The binder covered a surface of the target made of a short stretch of strand, a small helix, a loop and the helix that follows it. Lysines and arginines lay along much of this surface, with aromatic and small side chains between them. The target was a treble clef zinc finger domain-containing protein from a Candidatus Bathyarchaeota archaeon, and the binder was a 64-residue minibinder.

Target sequence: MAILLRKNQTRTWNGCSITDTSRRRVGSLADRNPELAKEWHPIKNGDLTPAQVTPGSGKKVWWRCSRGHEWEAMVKSRTRGTGCPYCYRERRQRRN

Starting binder sequence: SEAEDFVDDVIDQVRMADPGASRASIRRYARDYLDDLQRQHGANALGFSANQWEEMRDMVRARL

Folding the sequences together gives this model.
């Protein structure tokens, strides 16, 4: 005998499935990963912008770091945590 | 797979950053990079399981 005699009234509308295609802009790289969007190459990606890709996109695009290095990498690799390979190389070499 | 795509992209980036490096140097660089990423993000780093991290290291050894 459940103590829950009556369900919470906030769910009486039930199955209102909210599929909102307008949320694609909300789900973009620019929206979800603004720090990555700051490294989007300003010129080499042409008309493609960080508002037009998702964080999981397999598109290989151009990036530019705060030190001016330029490289290509998949959007999803950047989202997972890869950074500028030139900066990493420089830090790694200095430790040797 | 997502792990394969990630490793391939990492290898491409490493090669781009040092286009004259030997294959052995590229292998060490890629391995060090994967190790550093896992260390920085902890267990199950970047959404990959411990097994997936080991597979990615094996892929570096096999491809380089």

At the start, the binder's first helix lay against the target's strand residues K60 and W71 to M74, and against K76, S77 and R80 in the small helix. Its second helix met the target's loop at T82 and G83 and the helix running from P85 to R95. A later binder loop also reached R80. Throughout, residues numbered below 60 belong to the binder and the rest to the target.

Each round made one mutation in the running best and was compared with it. All structures and effects described here are model predictions, untested by experiment.

## Round 1: F6I

F6I, in the binder's first helix, decreased predicted affinity. Phenylalanine had rested against the target's S77, R80 and T82, whereas isoleucine reached only S77 and R80. The binder's L37 picked up contact with T82, but that apparently did not make up for the missing ring. F6 stayed.

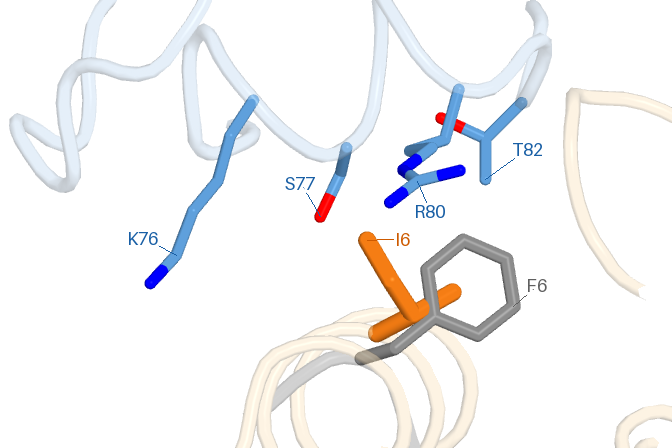
F6I beside the target's K76, S77, R80 and T82, with the old side chain gray, the new one orange and target residues blue. Here and below, any dashes link polar atoms that lie close in one sampled model; a bond that most other predictions lack is treated as absent in the text.

## Round 2: Q13H

With Q13H, also in the first helix, computed binding went down sharply. Glutamine had sat against the target's W71, A73 and P85. The histidine variant could not be placed on the target with confidence, so any explanation is tentative, but a rigid ring may not fit where a flexible amide did.

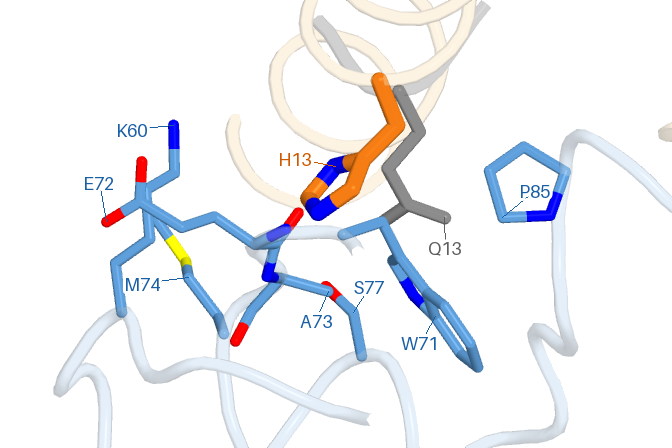
Q13H, laid onto the earlier design's pose, with the target's W71, A73, P85 and nearby residues.

## Round 3: Q13V

Q13V lowered predicted affinity. Valine still touched the target's P85 but lost W71 and A73. Its short, branched side chain probably could not span the gap from the target's helix to its strand, and glutamine was retained.

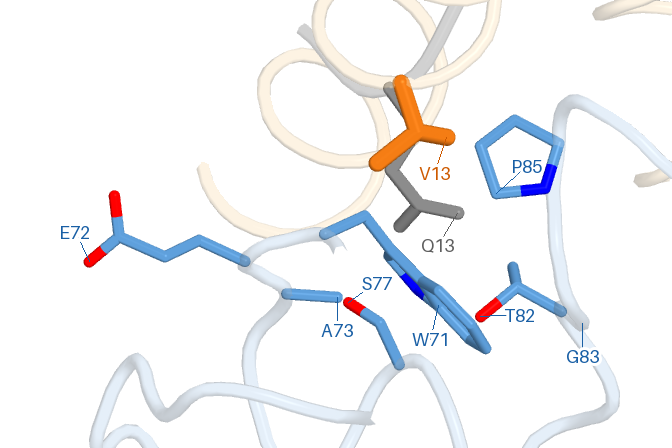
Q13V among target residues including W71, A73 and P85.

## Round 4: D36H

Computed binding went down with D36H, in the second helix. Aspartate had made a hydrogen bond to the target's Y88 and a salt bridge with R95. Histidine kept the contact with Y88 but neither polar interaction. Being mostly uncharged, it was probably a poorer partner for the arginine, and D36 remained.

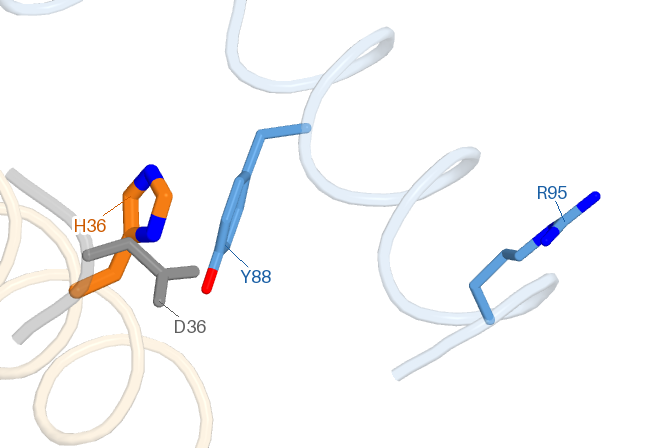
D36H with the target's Y88 and R95.

## Round 5: Q13R

Q13R brought a large decrease in predicted affinity. As with histidine, no reliable bound arrangement emerged to compare with glutamine's contacts. Arginine adds length and positive charge beside an already basic surface. Taken together, the substitutions suggested that this site had little tolerance for a change of size or shape.

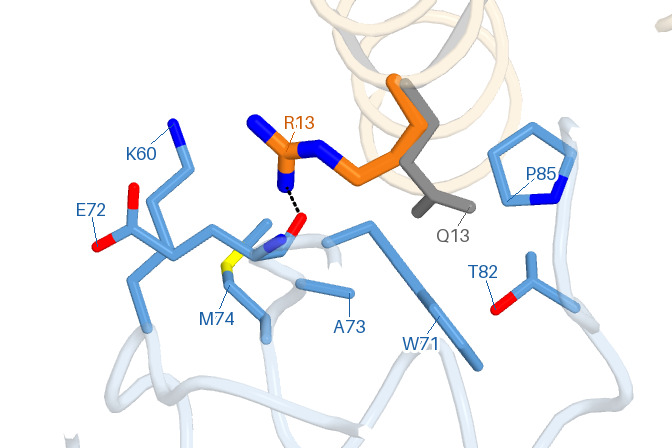
Q13R with the target's K60, W71, A73, P85 and their neighbours.

## Round 6: L46W

L46W, in the loop after the second helix, increased predicted affinity. Leucine had leaned on the target's R80 and made a backbone hydrogen bond to it. Tryptophan lacked that bond in this model but covered both T79 and R80. Elsewhere, the binder's E2 settled against K76 and R80, and L37 against T82. The broad indole ring probably offered the arginine more surface to lie on. This design became the running best.

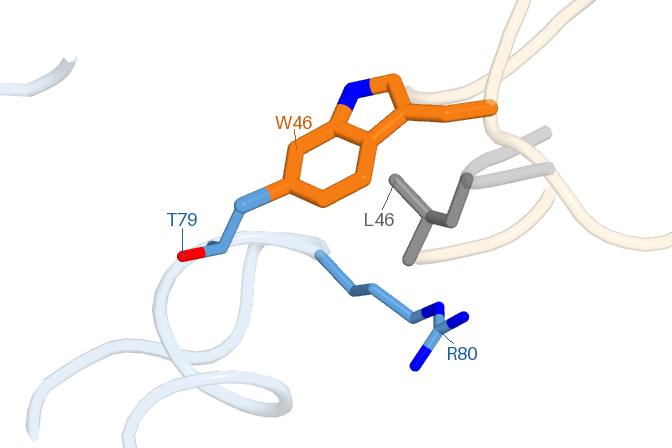
L46W with the target's T79 and R80, the old binder laid onto the new pose.

## Round 7: D5Y

Predicted affinity decreased when D5Y was made in the first helix. Aspartate had touched the target's M74 and K76 and formed a salt bridge with the lysine, while tyrosine only grazed K76. The binder's E2 also lost its snug contact with K76, and H41 its contacts with R80. Removing a negative charge beside the lysine was the likely cost, and D5 was kept.

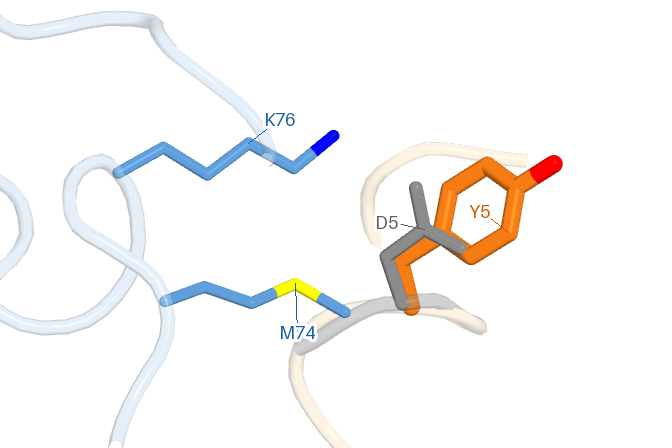
D5Y next to the target's M74 and K76.

## Round 8: Y29W

Y29W, in the second helix, sent computed binding down. Tyrosine had lain against the target's Y88 and R89 and hydrogen-bonded to the backbone of P85. Tryptophan kept Y88 and R89 and added R92, but the bond to P85 disappeared, as did one from the binder's H41 to the R80 backbone. The bulkier ring may have shifted how the helix sat. It was not adopted.

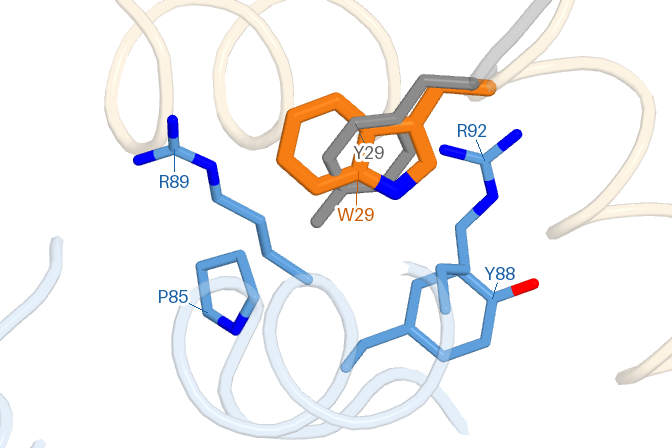
Y29W with the target's P85, Y88, R89 and R92.

## Round 9: F48M

After F48M, in the same loop as W46, predicted affinity decreased greatly. Both side chains touched the target's R80, and the losses lay elsewhere, where the binder's E2 and D5 no longer rested on K76 and M74, respectively. These changes do not readily explain so large an effect. The ring may have suited the flat end of the arginine or braced the binder's own fold, and F48 stayed.

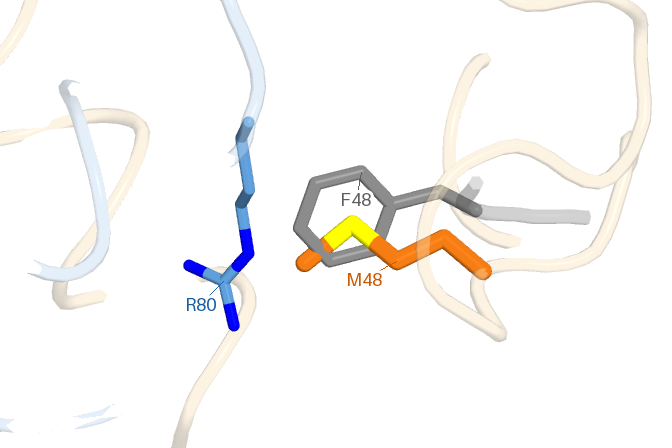
F48M beside the target's R80.

## Round 10: H41K

Computed binding went up with H41K, in the second helix. Histidine had touched the target's R80 and hydrogen-bonded to its backbone, whereas lysine made no lasting contact with the target. The binder's W46 gained contact with G81, while E2 lost its hold on R80, including the salt bridge. The contacts do not clearly explain the gain, though removing histidine may have let the tryptophan settle. K41 joined W46 in the running best.

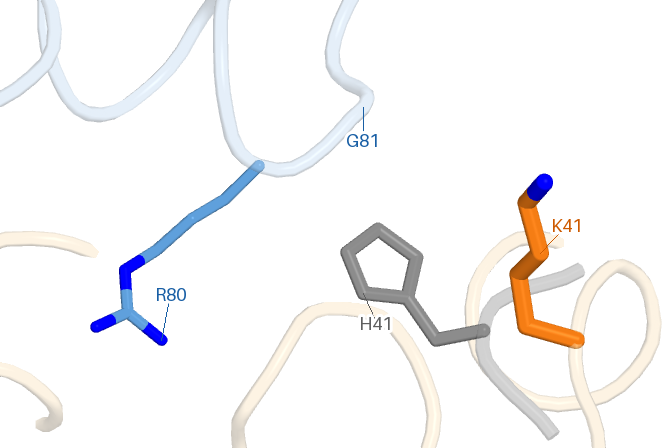
H41K near the target's R80 and G81.

## Round 11: F6T

F6T caused a steep drop in computed binding. Where phenylalanine had covered the target's S77, R80 and T82, threonine merely brushed R80. The salt bridge from the binder's D36 to R95 and the contact of W46 with G81 were lost too. A small polar side chain probably left this spot underfilled.

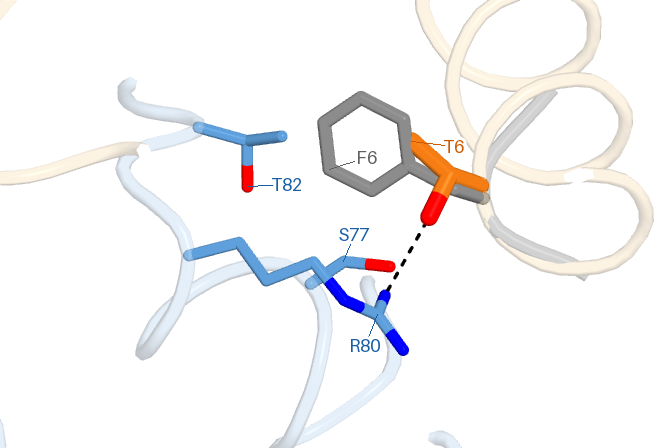
F6T with the target's S77, R80 and T82.

## Round 12: A17V

A17V, at the end of the first helix, left predicted affinity about the same. Valine kept alanine's contacts with the target's P85 and Y86 and added R89, including a backbone hydrogen bond. The binder's G47 gained a backbone bond to R80, but D18 lost its contact and salt bridge with R89. Gains and losses may have cancelled, and the running best kept alanine.

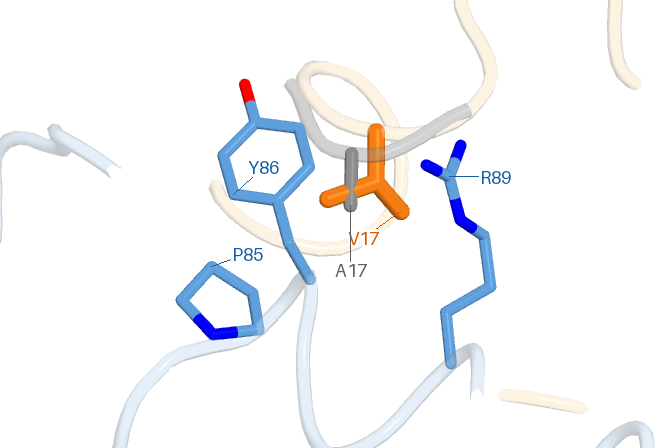
A17V with the target's P85, Y86 and R89.

## Round 13: D9P

Predicted affinity decreased drastically with D9P, in the middle of the first helix. Aspartate had formed a salt bridge with the target's K60, hydrogen-bonded to S77 and the M74 backbone, and nestled against A73, M74 and S77. The proline variant had no dependable placement on the target. Proline cannot supply those polar interactions and tends to break helices, so both effects probably contributed.

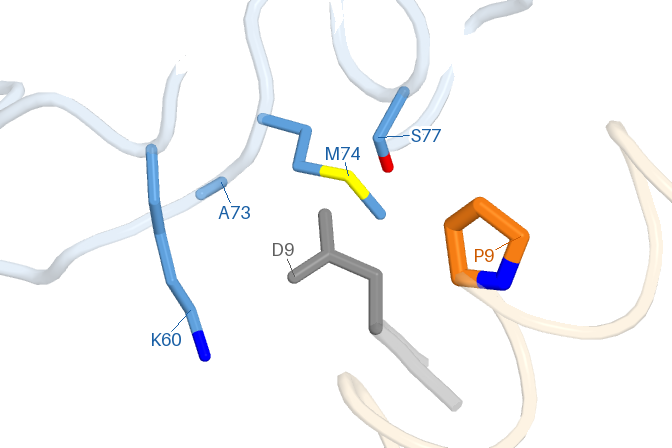
D9P with the target's K60, A73, M74 and S77.

## Round 14: F6V

F6V took computed binding far down. Valine touched the target's R80 but neither S77 nor T82. The binder's E2 swapped its salt bridge from K76 to R80, Y33 gained a backbone bond to Y88, and W46 reached T79. Since valine is nonpolar and still did poorly, size seemed to matter here: isoleucine had cost less than the smaller valine or threonine, and none matched phenylalanine.

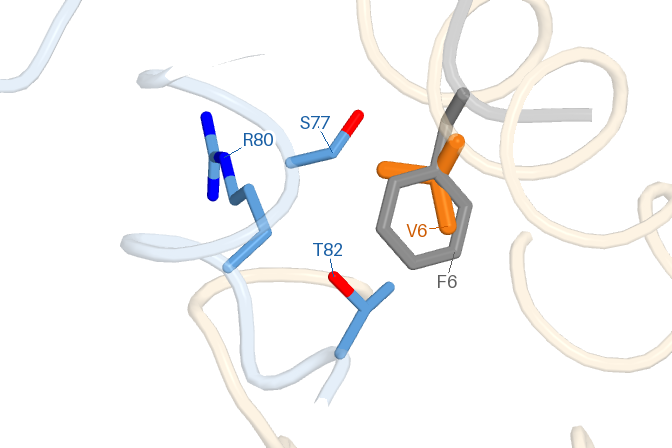
F6V against the target's S77, R80 and T82.

## Round 15: M16Q

M16Q, late in the first helix, raised predicted affinity. Glutamine preserved methionine's contact with the target's W71 and the backbone hydrogen bond to Y86, and added a hydrogen bond to the backbone of E72. The binder's D5 lost contact with M74. An amide of similar length probably helped by satisfying an exposed backbone group on the target's strand. Q16 was carried forward with W46 and K41.

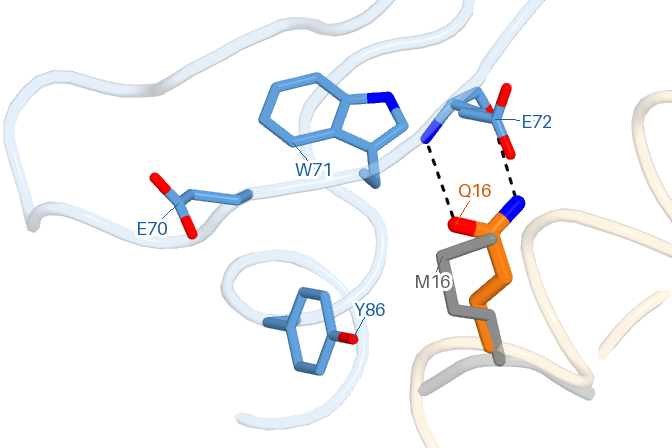
M16Q with the target's E70, W71, E72 and Y86.

## Round 16: D32E

Computed binding was essentially unchanged by D32E, in the second helix. Glutamate kept the salt bridge to the target's R92 but no longer lay closely against it, and the binder's D36 lost its salt bridge with R95. The flexible R92 seemed able to pair with an acid of either length. D32 remained in the running best.

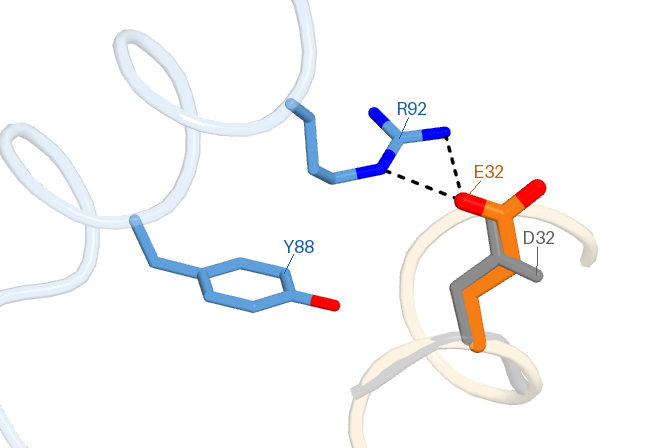
D32E near the target's Y88 and R92.

## Round 17: Y29L

With Y29L, predicted affinity held roughly steady. Leucine touched the target's Y88 and R92, giving up R89 and the hydrogen bond to P85. Elsewhere, the binder's D5 regained M74, Q13 hydrogen-bonded to T82, Y33 made a backbone bond to Y88, and R28 no longer sat near the like charge of R92. These shifts may have compensated. Leucine and tryptophan both lacked the P85 bond, so its loss alone was unlikely to explain the tryptophan result. Y29 stayed.

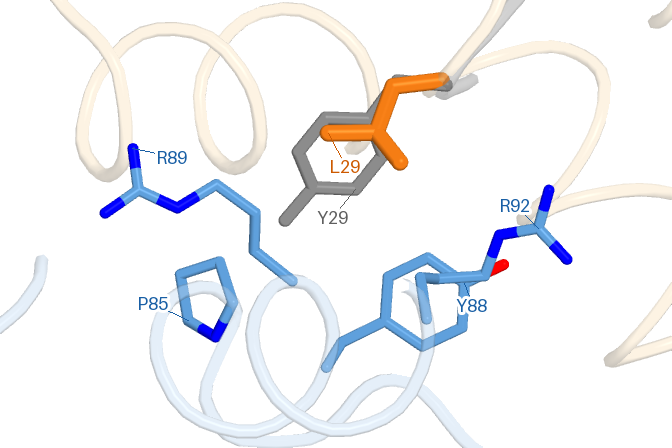
Y29L with the target's P85, Y88, R89 and R92.

## Round 18: D9H

D9H made computed binding go down by a wide margin. Histidine touched the target's A73, S77 and T82 and hydrogen-bonded to T82, but lost the K60 salt bridge and the bonds to M74 and S77. Nearby, the binder's E2, F6 and Q13 slipped from K76, S77 and A73, respectively, although Y33 gained a backbone bond to Y88. As with proline, losing the compact carboxylate was the probable cause.

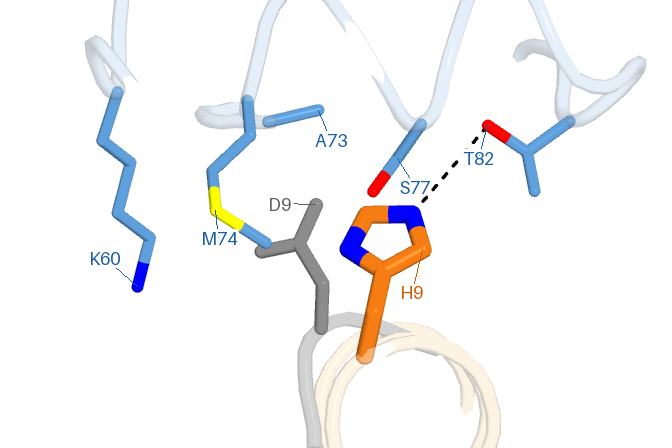
D9H among the target's K60, A73, M74, S77 and T82.

## Round 19: L37W

A large decrease in predicted affinity followed L37W, in the second helix. Leucine had fitted against the target's G81 and T82. Tryptophan touched R80 and G81 and hydrogen-bonded to the R80 backbone, but left T82, and the binder's W46 lost G81. A regained E2 salt bridge to R80 and contact of Q13 with W71 did not offset this. The second indole may have crowded the loop, and L37 was kept.

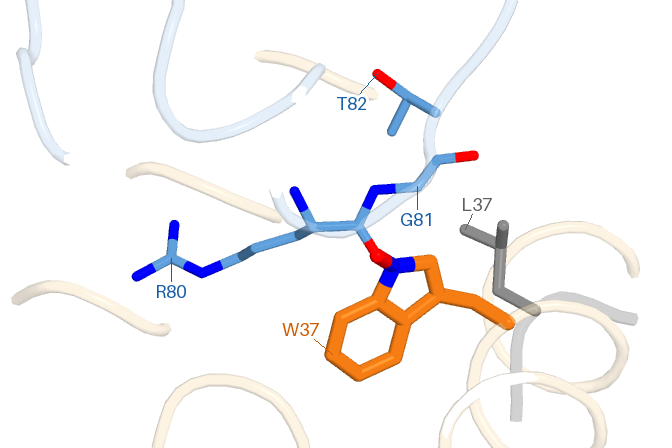
L37W with the target's R80, G81 and T82.

## The final design

The best design overall came from round 15 and carried L46W, H41K and M16Q. Its predicted affinity was far higher than that of the starting binder, and its interface was modelled with confidence.

Final binder sequence: SEAEDFVDDVIDQVRQADPGASRASIRRYARDYLDDLQRQKGANAWGFSANQWEEMRDMVRARL

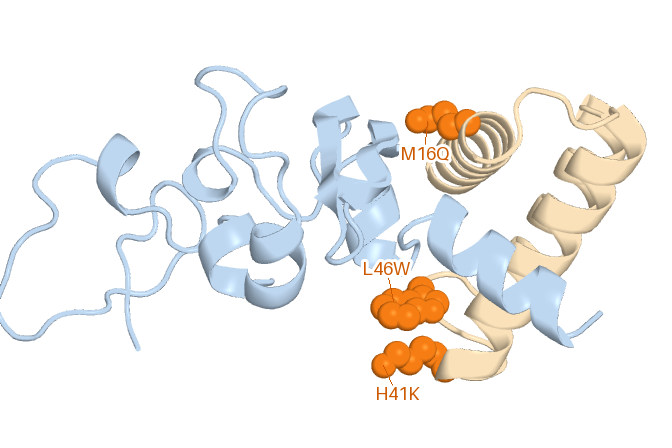
The whole final complex, with the target pale blue, the binder pale orange and the side chains that differ from the start as orange spheres.

## What this target wants

The predictions favored acidic binder residues facing the target's lysines and arginines. D9 stood out, tying together K60, M74 and S77. D5 opposite K76 and D36 opposite Y88 and R95 also mattered, while either aspartate or glutamate served at position 32 against R92. The binder's E2, D12 and D18 made further salt bridges but were never mutated.

Around the target's R80, the models preferred aromatic side chains at binder positions 6, 46 and 48, with leucine at 37 against G81 and T82. Lysine did better than histidine at 41, despite making no steady contact. Along the target's strand, glutamine was favored at 13 for its apparent fit and at 16, where it bonded to the E72 backbone. There was some latitude for alanine or valine at 17 and for tyrosine or leucine at 29.

The predictions argued against shrinking F6, replacing F48 with methionine, giving up the acids at 5, 9 or 36, and putting histidine, arginine or valine at 13. They also disfavored proline in the middle of the first helix and tryptophan at 29 or 37, where new contacts came at the expense of existing ones.